Mutating a minibinder against a Dioscorea phytocyanin domain-containing protein

The target, a phytocyanin domain-containing protein from Dioscorea (possibly a single domain of it): MESHFSRVFFFLLTISFTIMVDSHHTEAIEYTVGDSDRWSTGINYLEWSQKYNFTVGDILVFKYVLSQHNVYQVTETTFRSCDMTSGIISIHLSGNDRIELKEPTKYWFICTTKGHCKGGMRFGITVAESNHGEEEAPPSDYTTSTSSGDSSQ

The starting binder: QNQQQYLYQDEDGYLYTNQEYMDEIKRQAQLVYQFYKKKYKKEGIDPESEEARKELKELKKLVDKQYEAAREEMKQLPELDMTLEEVIDYVQN

This is the structural model for those sequences.
Amino acid sequence: MESHFSRVFFFLLTISFTIMVDSHHTEAIEYTVGDSDRWSTGINYLEWSQKYNFTVGDILVFKYVLSQHNVYQVTETTFRSCDMTSGIISIHLSGNDRIELKEPTKYWFICTTKGHCKGGMRFGITVAESNHGEEEAPPSDYTTSTSSGDSSQ
Amino acid sequence: QNQQQYLYQDEDGYLYTNQEYMDEIKRQAQLVYQFYKKKYKKEGIDPESEEARKELKELKKLVDKQYEAAREEMKQLPELDMTLEEVIDYVQN
């Protein structure tokens, strides 16, 4: 225990500190698109989308009346044109869609009900890398033993 | 009775006649199924496979729920007229 365990004891302290640092990083945040206004016509979603700093792991929640709206994830070109002949990435139709932001890239969303996309039911966001994984990984590479301790030894 | 009573009026004041609303619901369903048709062709997925049949079954449930919600707002929408097998056939061809 101890010959391992100056290192293991030190690793348990750093693992505990790393776990505490990870616990100080925010959990995935759920954002209801449009906040209390939900996903509807007449709301400025471009303005809404600028209110928050999105990171990988965050979740967008679209809440809407099933008969009136939908959620299409689209390319930037389709977002700008509102022309759905191409550029559809994913389709969500449940009325309470939870969409995890898995990649640090740009995302665009529209409603495809006639007139709704051009009428303002569209927005784009930029999703940043999660600092949680990146900050922890470099120190772990710095001493693989620390990283191995995190991975369970 | 004016056309406002046959359809919903959205928050921007757009009104839909019964025919326009029926055409819109059909267009929405076509967009969904066309997307899956392109997706399965691009990925080489057989729509008859067990995994594809399961995905299309869940997709059809969602499309049907949207149609049912619209039917409750309109008194006389016809039933949505595609079985799971017809969805698979459309996506395949």
């Amino acid at each position: 225990m101890e010959s391992h365990f100056s290192r293991v004891f030190f690793f348990l302290l750093t693992i505990s500190f790393t776990i505490m640092v990870d616990s100080h990083h925010t959990e995935a945040i759920e954002y209801t698109v449009g906040d209390s206004d939900r996903w509807s016509t007449g709301i400025n979603y471009l303005e809404w989308s600028q209110k928050y700093n999105f990171t990988v792991g965050d979740i967008l929640v679209f809440k809407y009346v099933l008969s009136q709206h939908n959620v299409y994830q689209v390319t930037e070109t389709t977002f700008r044109s509102c022309d759905m002949t191409s550029g559809i990435i994913s389709i969500h139709l449940s009325g309470n869609d939870r969409i995890e932001l898995k990649e640090p890239t740009k995302y665009w969303f529209i409603c495809t009900t006639k007139g709704h996309c051009k009428g303002g039911m569209r927005f784009g966001i930029t999703v940043a890398e999660s600092n949680h994984g990146e900050e922890e990984a470099p120190p772990s590479d710095y001493t693989t033993s620390t990283s191995s301790g995190d991975s369970s030894q | 009775q004016n056309q406002q009573q046959y359809l919903y009026q959205d928050e921007d004041g757009y009104l839909y006649t019964n025919q326009e609303y029926m055409d819109e619901i059909k267009r929405q369903a076509q967009l969904v199924y066309q997307f899956y048709k392109k997706k399965y062709k691009k990925e080489g997925i057989d729509p008859e496979s067990e995994e594809a049949r399961k995905e299309l079954k869940e997709l059809k449930k969602l499309v049907d729920k949207q149609y049912e919600a619209a039917r409750e707002e309109m008194k006389q929408l016809p039933e949505l007229d595609m079985t799971l097998e017809e969805v698979i056939d459309y996506v395949q061809n």

All structures and binding outcomes here are computed predictions, and none has been measured.

If the binder mutations F35E and A70S are made, would you call the result a stronger or weaker binder?

Prediction: Weaker, so the starting design remains the incumbent, the best so far. In binder helix 2, F35 rests against target I88, I89 and I91. E35 meets target M84 instead, in a different pose, suggesting that a charge suits the isoleucine patch poorly. A70S, in helix 3, also loses a faint contact with target S67.

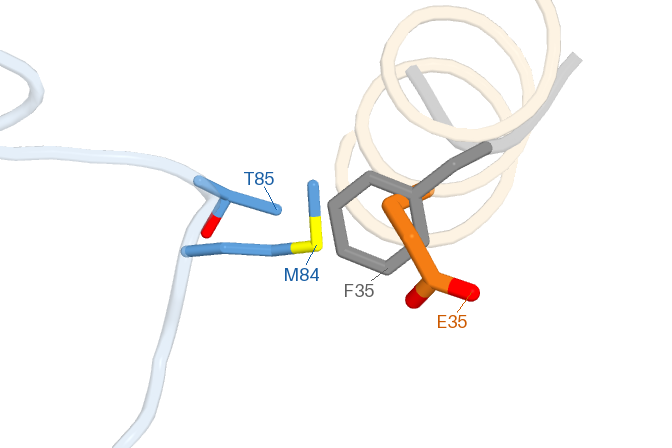
F35E near target M84 and T85, with the old binder laid onto the new pose, the old side chain gray, the new one orange and target residues blue. Each close-up shows one of several predicted models, with close polar atoms joined by dashes; a bond that most other predictions lack is treated as absent in the text.

In what direction, if any, would L31N with F35M move binding?

Prediction: Sharply downward. The incumbent's L31 and F35 cover target M84 and the isoleucine patch, so losing hydrophobic coverage is a plausible cause. This candidate cannot be placed reliably, leaving its contacts unknown.

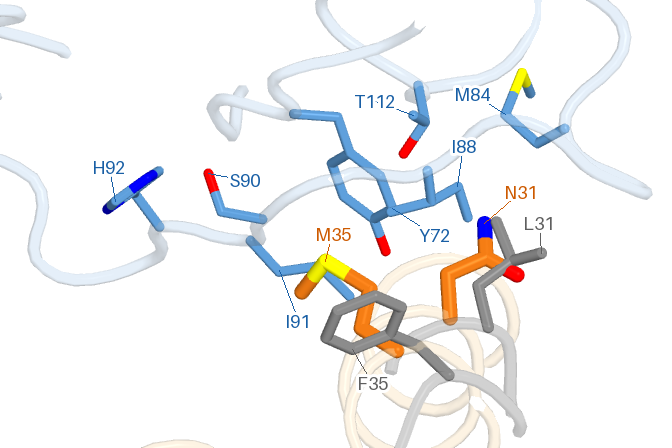
L31N and F35M laid onto the earlier pose, near target M84, I88 and I91.

True or false: the R27Q, V32F candidate binds less tightly than the incumbent.

Prediction: True, far less tightly. Binder R27 hydrogen-bonds to the backbone of target T112, which the shorter glutamine may not reach. F32 keeps valine's contacts with target I91 and L93, but its bulk may disturb its neighbors: binder L31 loses target M84, and binder L62 loses target L93.

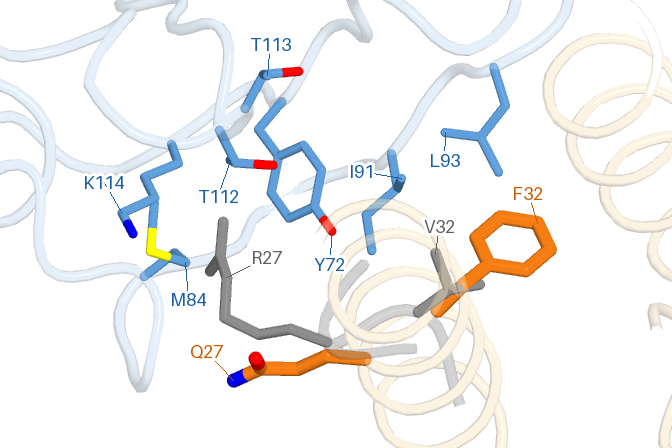
R27Q and V32F with target I91, L93 and T112.

What is the net effect on binding of E11Q with D12F?

Prediction: No net effect, and the incumbent stays. In this binder loop, position 11 trades a hydrogen bond to target S40 for contact with T41, while position 12 moves from target T41 to G119. The loop appears able to exchange partners cheaply.

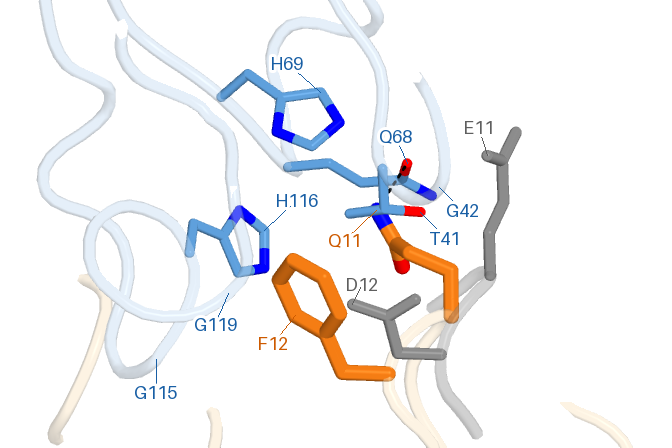
E11Q and D12F with target T41, H116 and G119.

Would Y8N with A70S make a stronger or weaker binder?

Prediction: Weaker. In the binder's first strand, Y8 lies against target Q68, whereas the smaller asparagine finds no lasting partner. Binder S70 grazes target S67 much as alanine does, so the missing ring is the likelier cause, though it is not tested alone.

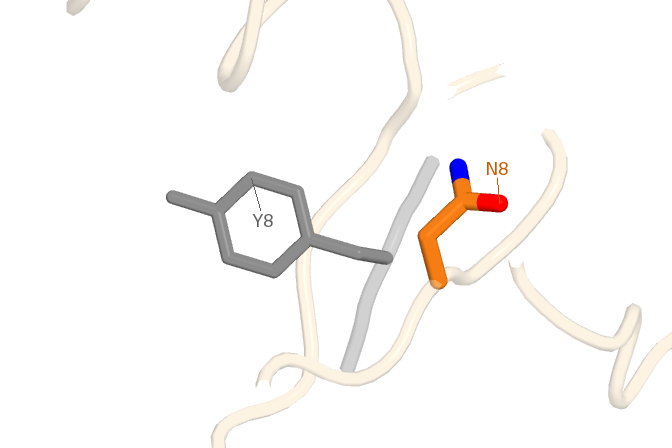
Y8N, with the old binder laid onto the new pose and no target residue close enough to draw.

Which way, if at all, would Q28F with K65Q move binding?

Prediction: Far downward. Phenylalanine cannot replace the hydrogen bond from binder Q28 to target N70, and only brushes target Y72 and T112. Nearby, binder E24 and R27 lose their bonds to the target backbone. In helix 3, Q65 retains little of lysine's contact with target L66.

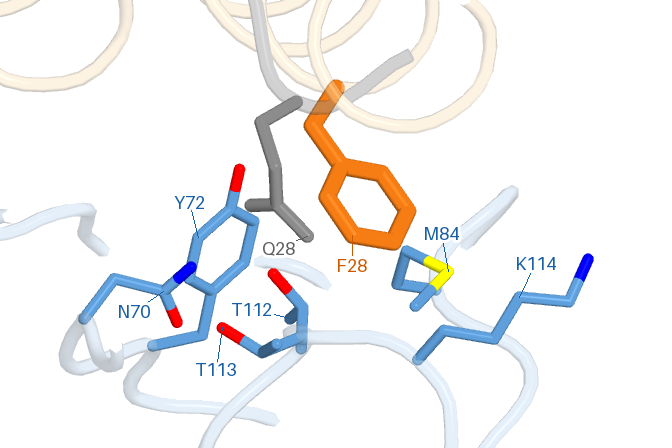
Q28F with target N70, Y72 and T112.

True or false: F35I with A69N binds less tightly than the incumbent.

Prediction: True, by a wide margin. The pose changes, and binder I35 meets target M84 instead of the isoleucine patch, hinting that hydrophobicity alone is insufficient. Binder A69 fits against target L66 and S67, contacts that the larger, polar asparagine loses.

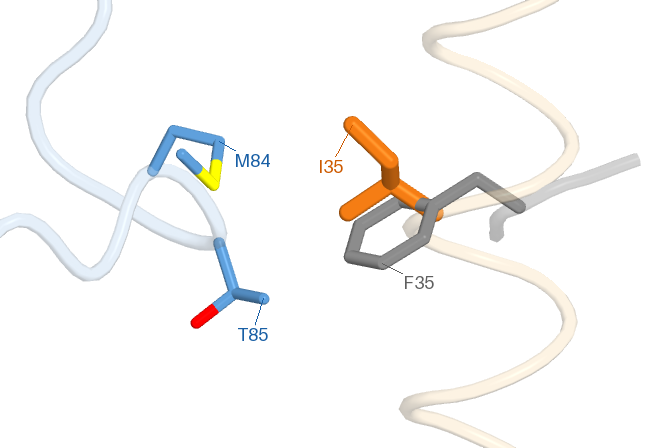
F35I near target M84 and T85, with the old binder laid onto the new pose.

What is the net effect of giving the incumbent K38S and Q66Y?

Prediction: A net loss in binding. Binder S38 lacks lysine's hydrogen bond to the backbone of target T85, probably for want of reach. In helix 3, Y66 still touches target L93 and bonds to the backbone of S67, but gives up glutamine's bonds to the backbones of target L66 and H69.

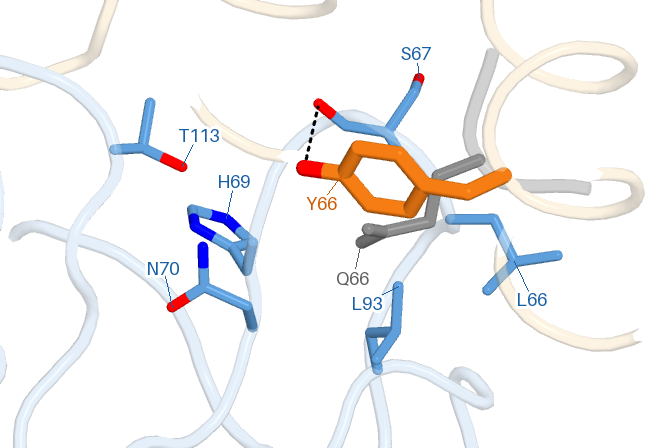
Q66Y with target L66, S67, H69 and L93.

If Q4N and K41I are made, is the binder stronger or weaker?

Prediction: Neither; it is comparable to before, and the mutations are not kept. These positions, in binder helices 1 and 2, have no persistent target contact before or after, which fits the outcome.

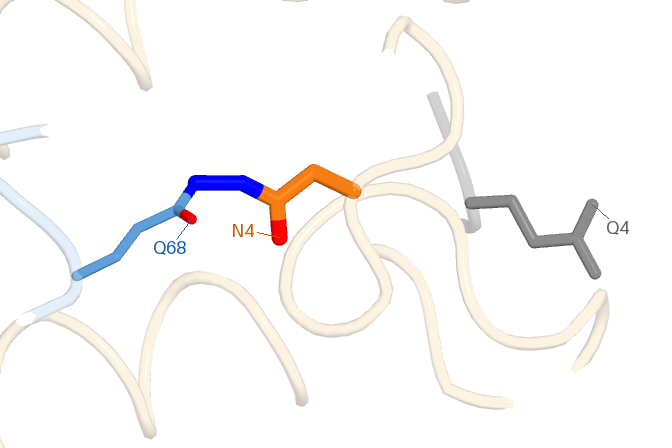
Q4N near target Q68, with the old binder laid onto the new pose.

In what direction, if any, would E11L with L31K move binding?

Prediction: Downward. Binder L11 replaces a hydrogen bond to target S40 with packing against T41 and H116. K31 loses leucine's contact with target M84, whose nonpolar side chain is probably a poor partner for a charge. Binder E24 also lets go of target T113 and K114.

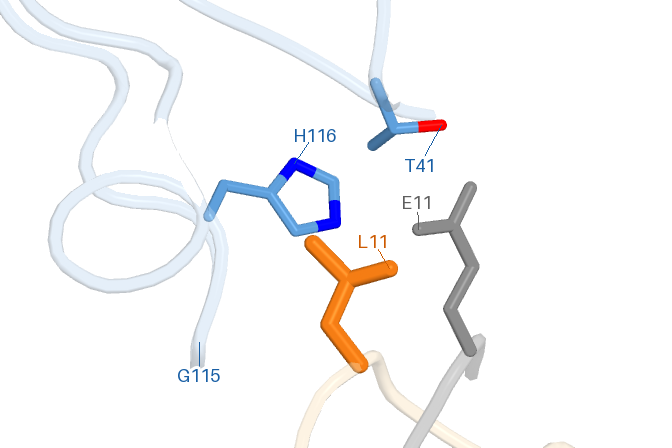
E11L near target T41, G115 and H116, with the old binder laid onto the new pose.

True or false: the R27S, Q66L candidate binds less tightly than the incumbent.

Prediction: True, much less tightly. Binder S27 loses arginine's bond to target T112. The new leucine touches target L66, but its side chain cannot form glutamine's hydrogen bonds. Both mutations remove links to the target backbone, and either could account for the drop.

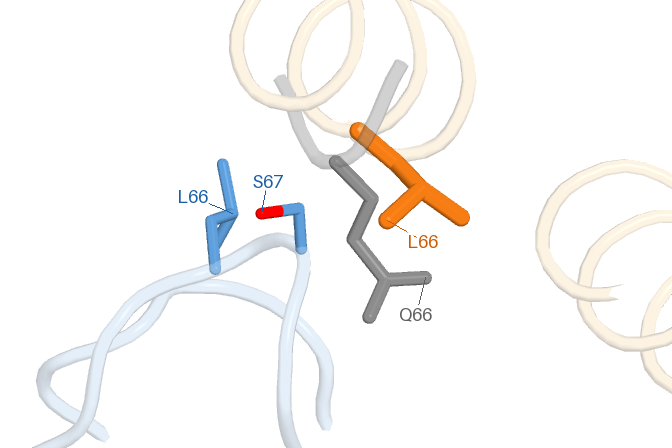
Q66L near target L66 and S67, with the old binder laid onto the new pose.

What is the net effect on binding of Y8L with Q28M?

Prediction: A large net loss. Both new side chains settle against target T113, giving up the ring contact with target Q68 and the hydrogen bond to target N70. Fresh contacts elsewhere, with target K114 and K118, apparently do not compensate. As with Q28F, a nonpolar residue may be unsuitable at binder position 28.

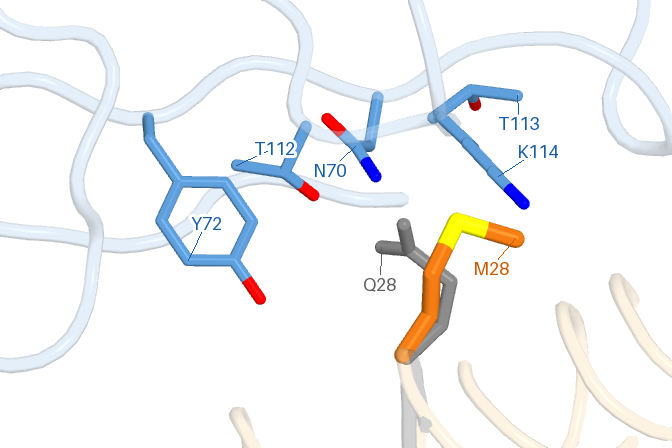
Q28M with target N70, Y72 and T113.

Would you call the F35Q, K38L candidate a stronger or weaker binder?

Prediction: Much weaker. The pose changes, binder Q35 leaves the isoleucine patch for target M84, and L38 cannot make lysine's bond to target T85. This again suggests that the phenylalanine ring helps seat the binder, although K38L may share the blame.

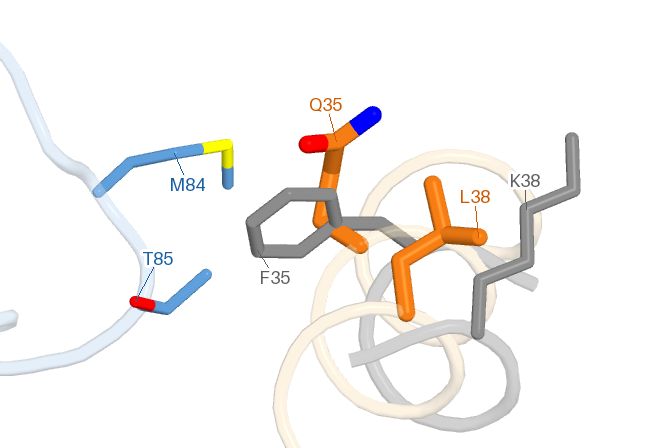
F35Q and K38L near target M84 and T85, with the old binder laid onto the new pose.

Which way, if at all, would I25L with K75P move binding?

Prediction: Upward, and this candidate becomes the incumbent. Neither binder position 25, in helix 2, nor 75, in a loop, holds a steady target contact before or after, and binder E24 loses its contact with target T113. The contacts do not explain the gain. Proline might stiffen the loop, or leucine might improve the binder's internal packing.

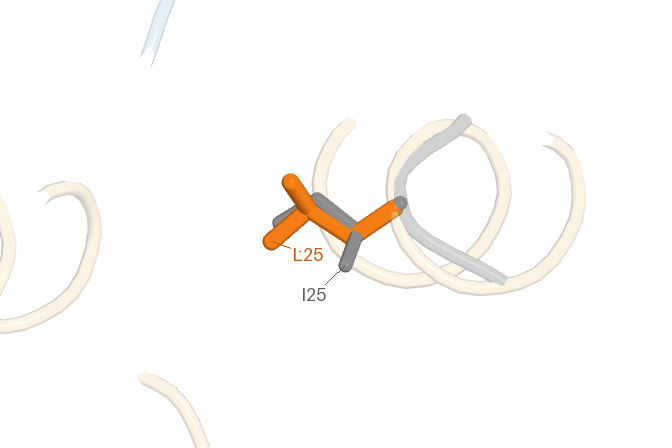
I25L, with no target residue close enough to draw.

True or false: adding E43N and E73H makes the new incumbent bind less tightly.

Prediction: False; binding is roughly equal, and neither mutation is kept. Binder position 43 stays off the target. H73, in helix 3, loses glutamate's hydrogen bond to target S67, but binder Y21 gains one, perhaps compensating. Binder Q66 switches its backbone partners from target L66 and H69 to S67 and L93.

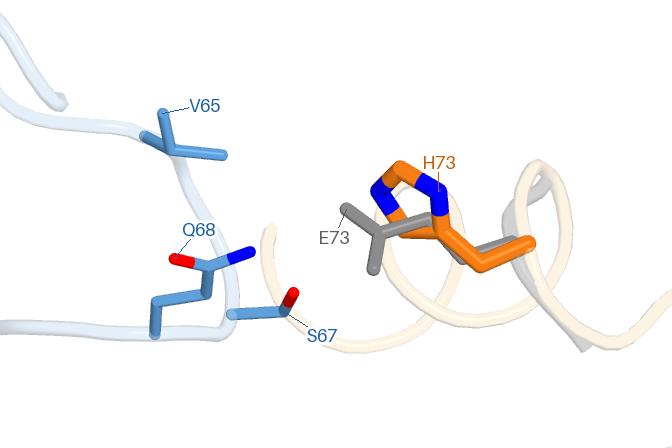
E73H with target V65, S67 and Q68.

What is the net effect of giving the incumbent Y16L and E24Y?

Prediction: A large net loss in binding. Binder Y24 keeps glutamate's backbone bond to target K114 and adds bonds to T112 and T113. However, binder R27 loses target T112 and binder V32 loses target L93, so the bulky ring may displace more useful contacts. Y16L, in strand 2, also removes a light touch on target K114.

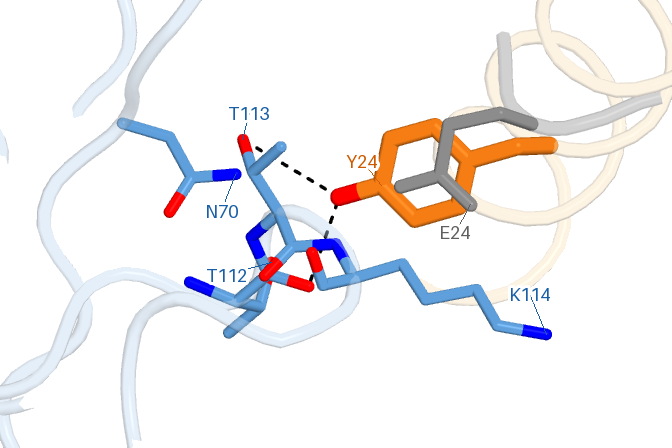
E24Y with target T112, T113 and K114.

If E24N and F35M are made, is the result a stronger or weaker binder?

Prediction: Far weaker. Binder N24 leaves target K114 for S67, and M35 only skims target M84, I88 and I91. The pose shifts, and binder Y21 and R27 lose their bonds to the target backbone. Flexible methionine seems a poor substitute for a flat ring, though both mutations may contribute.

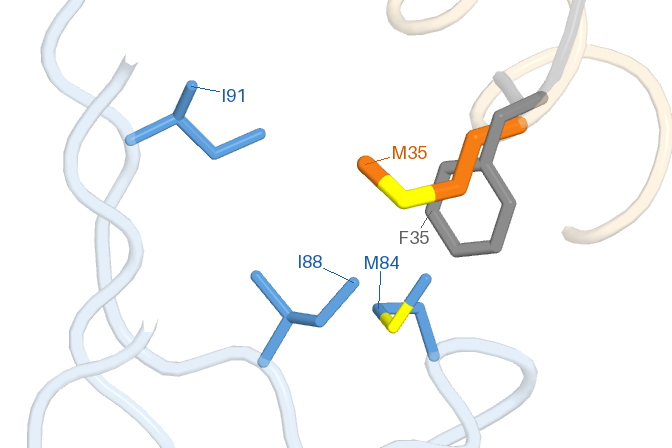
F35M near target M84, I88 and I91, with the old binder laid onto the new pose.

In what direction, if any, would Y21R with Q76S move binding?

Prediction: Upward, and both mutations join the incumbent. In binder helix 2, R21 hydrogen-bonds to the backbone of target S67 just as tyrosine does, while loop position 76 has no lasting target contact either way. Arginine may offer better bonding geometry, but the unchanged contacts do not reveal which mutation helps.

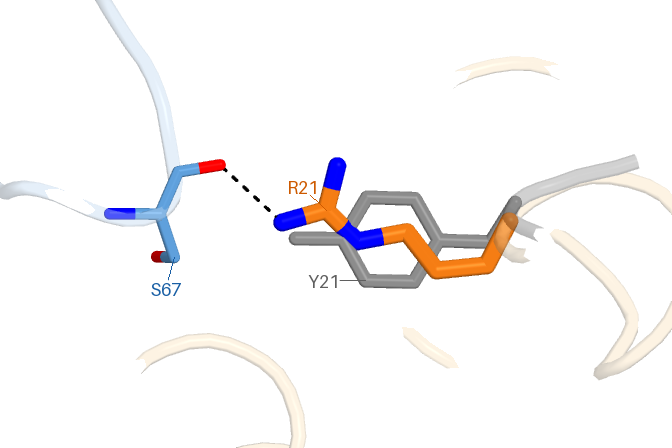
Y21R with target S67.

The best design overall carries Y21R, I25L, K75P and Q76S and is predicted to bind far better than the start: QNQQQYLYQDEDGYLYTNQERMDELKRQAQLVYQFYKKKYKKEGIDPESEEARKELKELKKLVDKQYEAAREEMPSLPELDMTLEEVIDYVQN

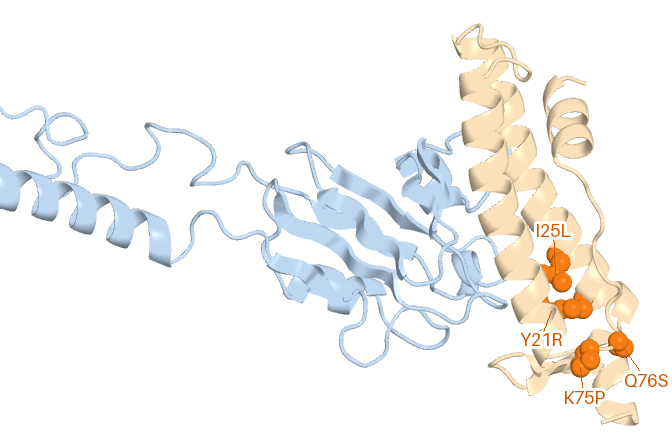
The whole final complex, with the target pale blue, the binder pale orange and the side chains of Y21R, I25L, K75P and Q76S as orange spheres.

The predictions favor a binder that covers the target's hydrophobic residues with closely fitting side chains. Binder helix 2 places aromatic F35 on target I88, I89 and I91, aliphatic L31 on target M84, and compact V32 on target I91 and L93. Helix 3 adds L62 against target L93 and S94, and small A69 against target L66 and S67.

They also favor long polar side chains that reach the backbone of the target's loops: binder R21 to target S67, E24 to K114, R27 to T112, K38 to T85, and Q66 to L66 and H69. Binder Q28 supplies an amide that bonds to target N70 at the start and T113 in the final design. Binder positions 11, 12 and 73 appear more tolerant.

The predictions argue against replacing binder F35 or Y8, making L31 polar, shortening R27 or K38, or putting bulky rings or nonpolar side chains at 24, 28 or 66. Because the mutations come in pairs, these preferences are inferences. Both predicted gains come from candidates that leave the hydrophobic contacts and backbone hydrogen bonds in place.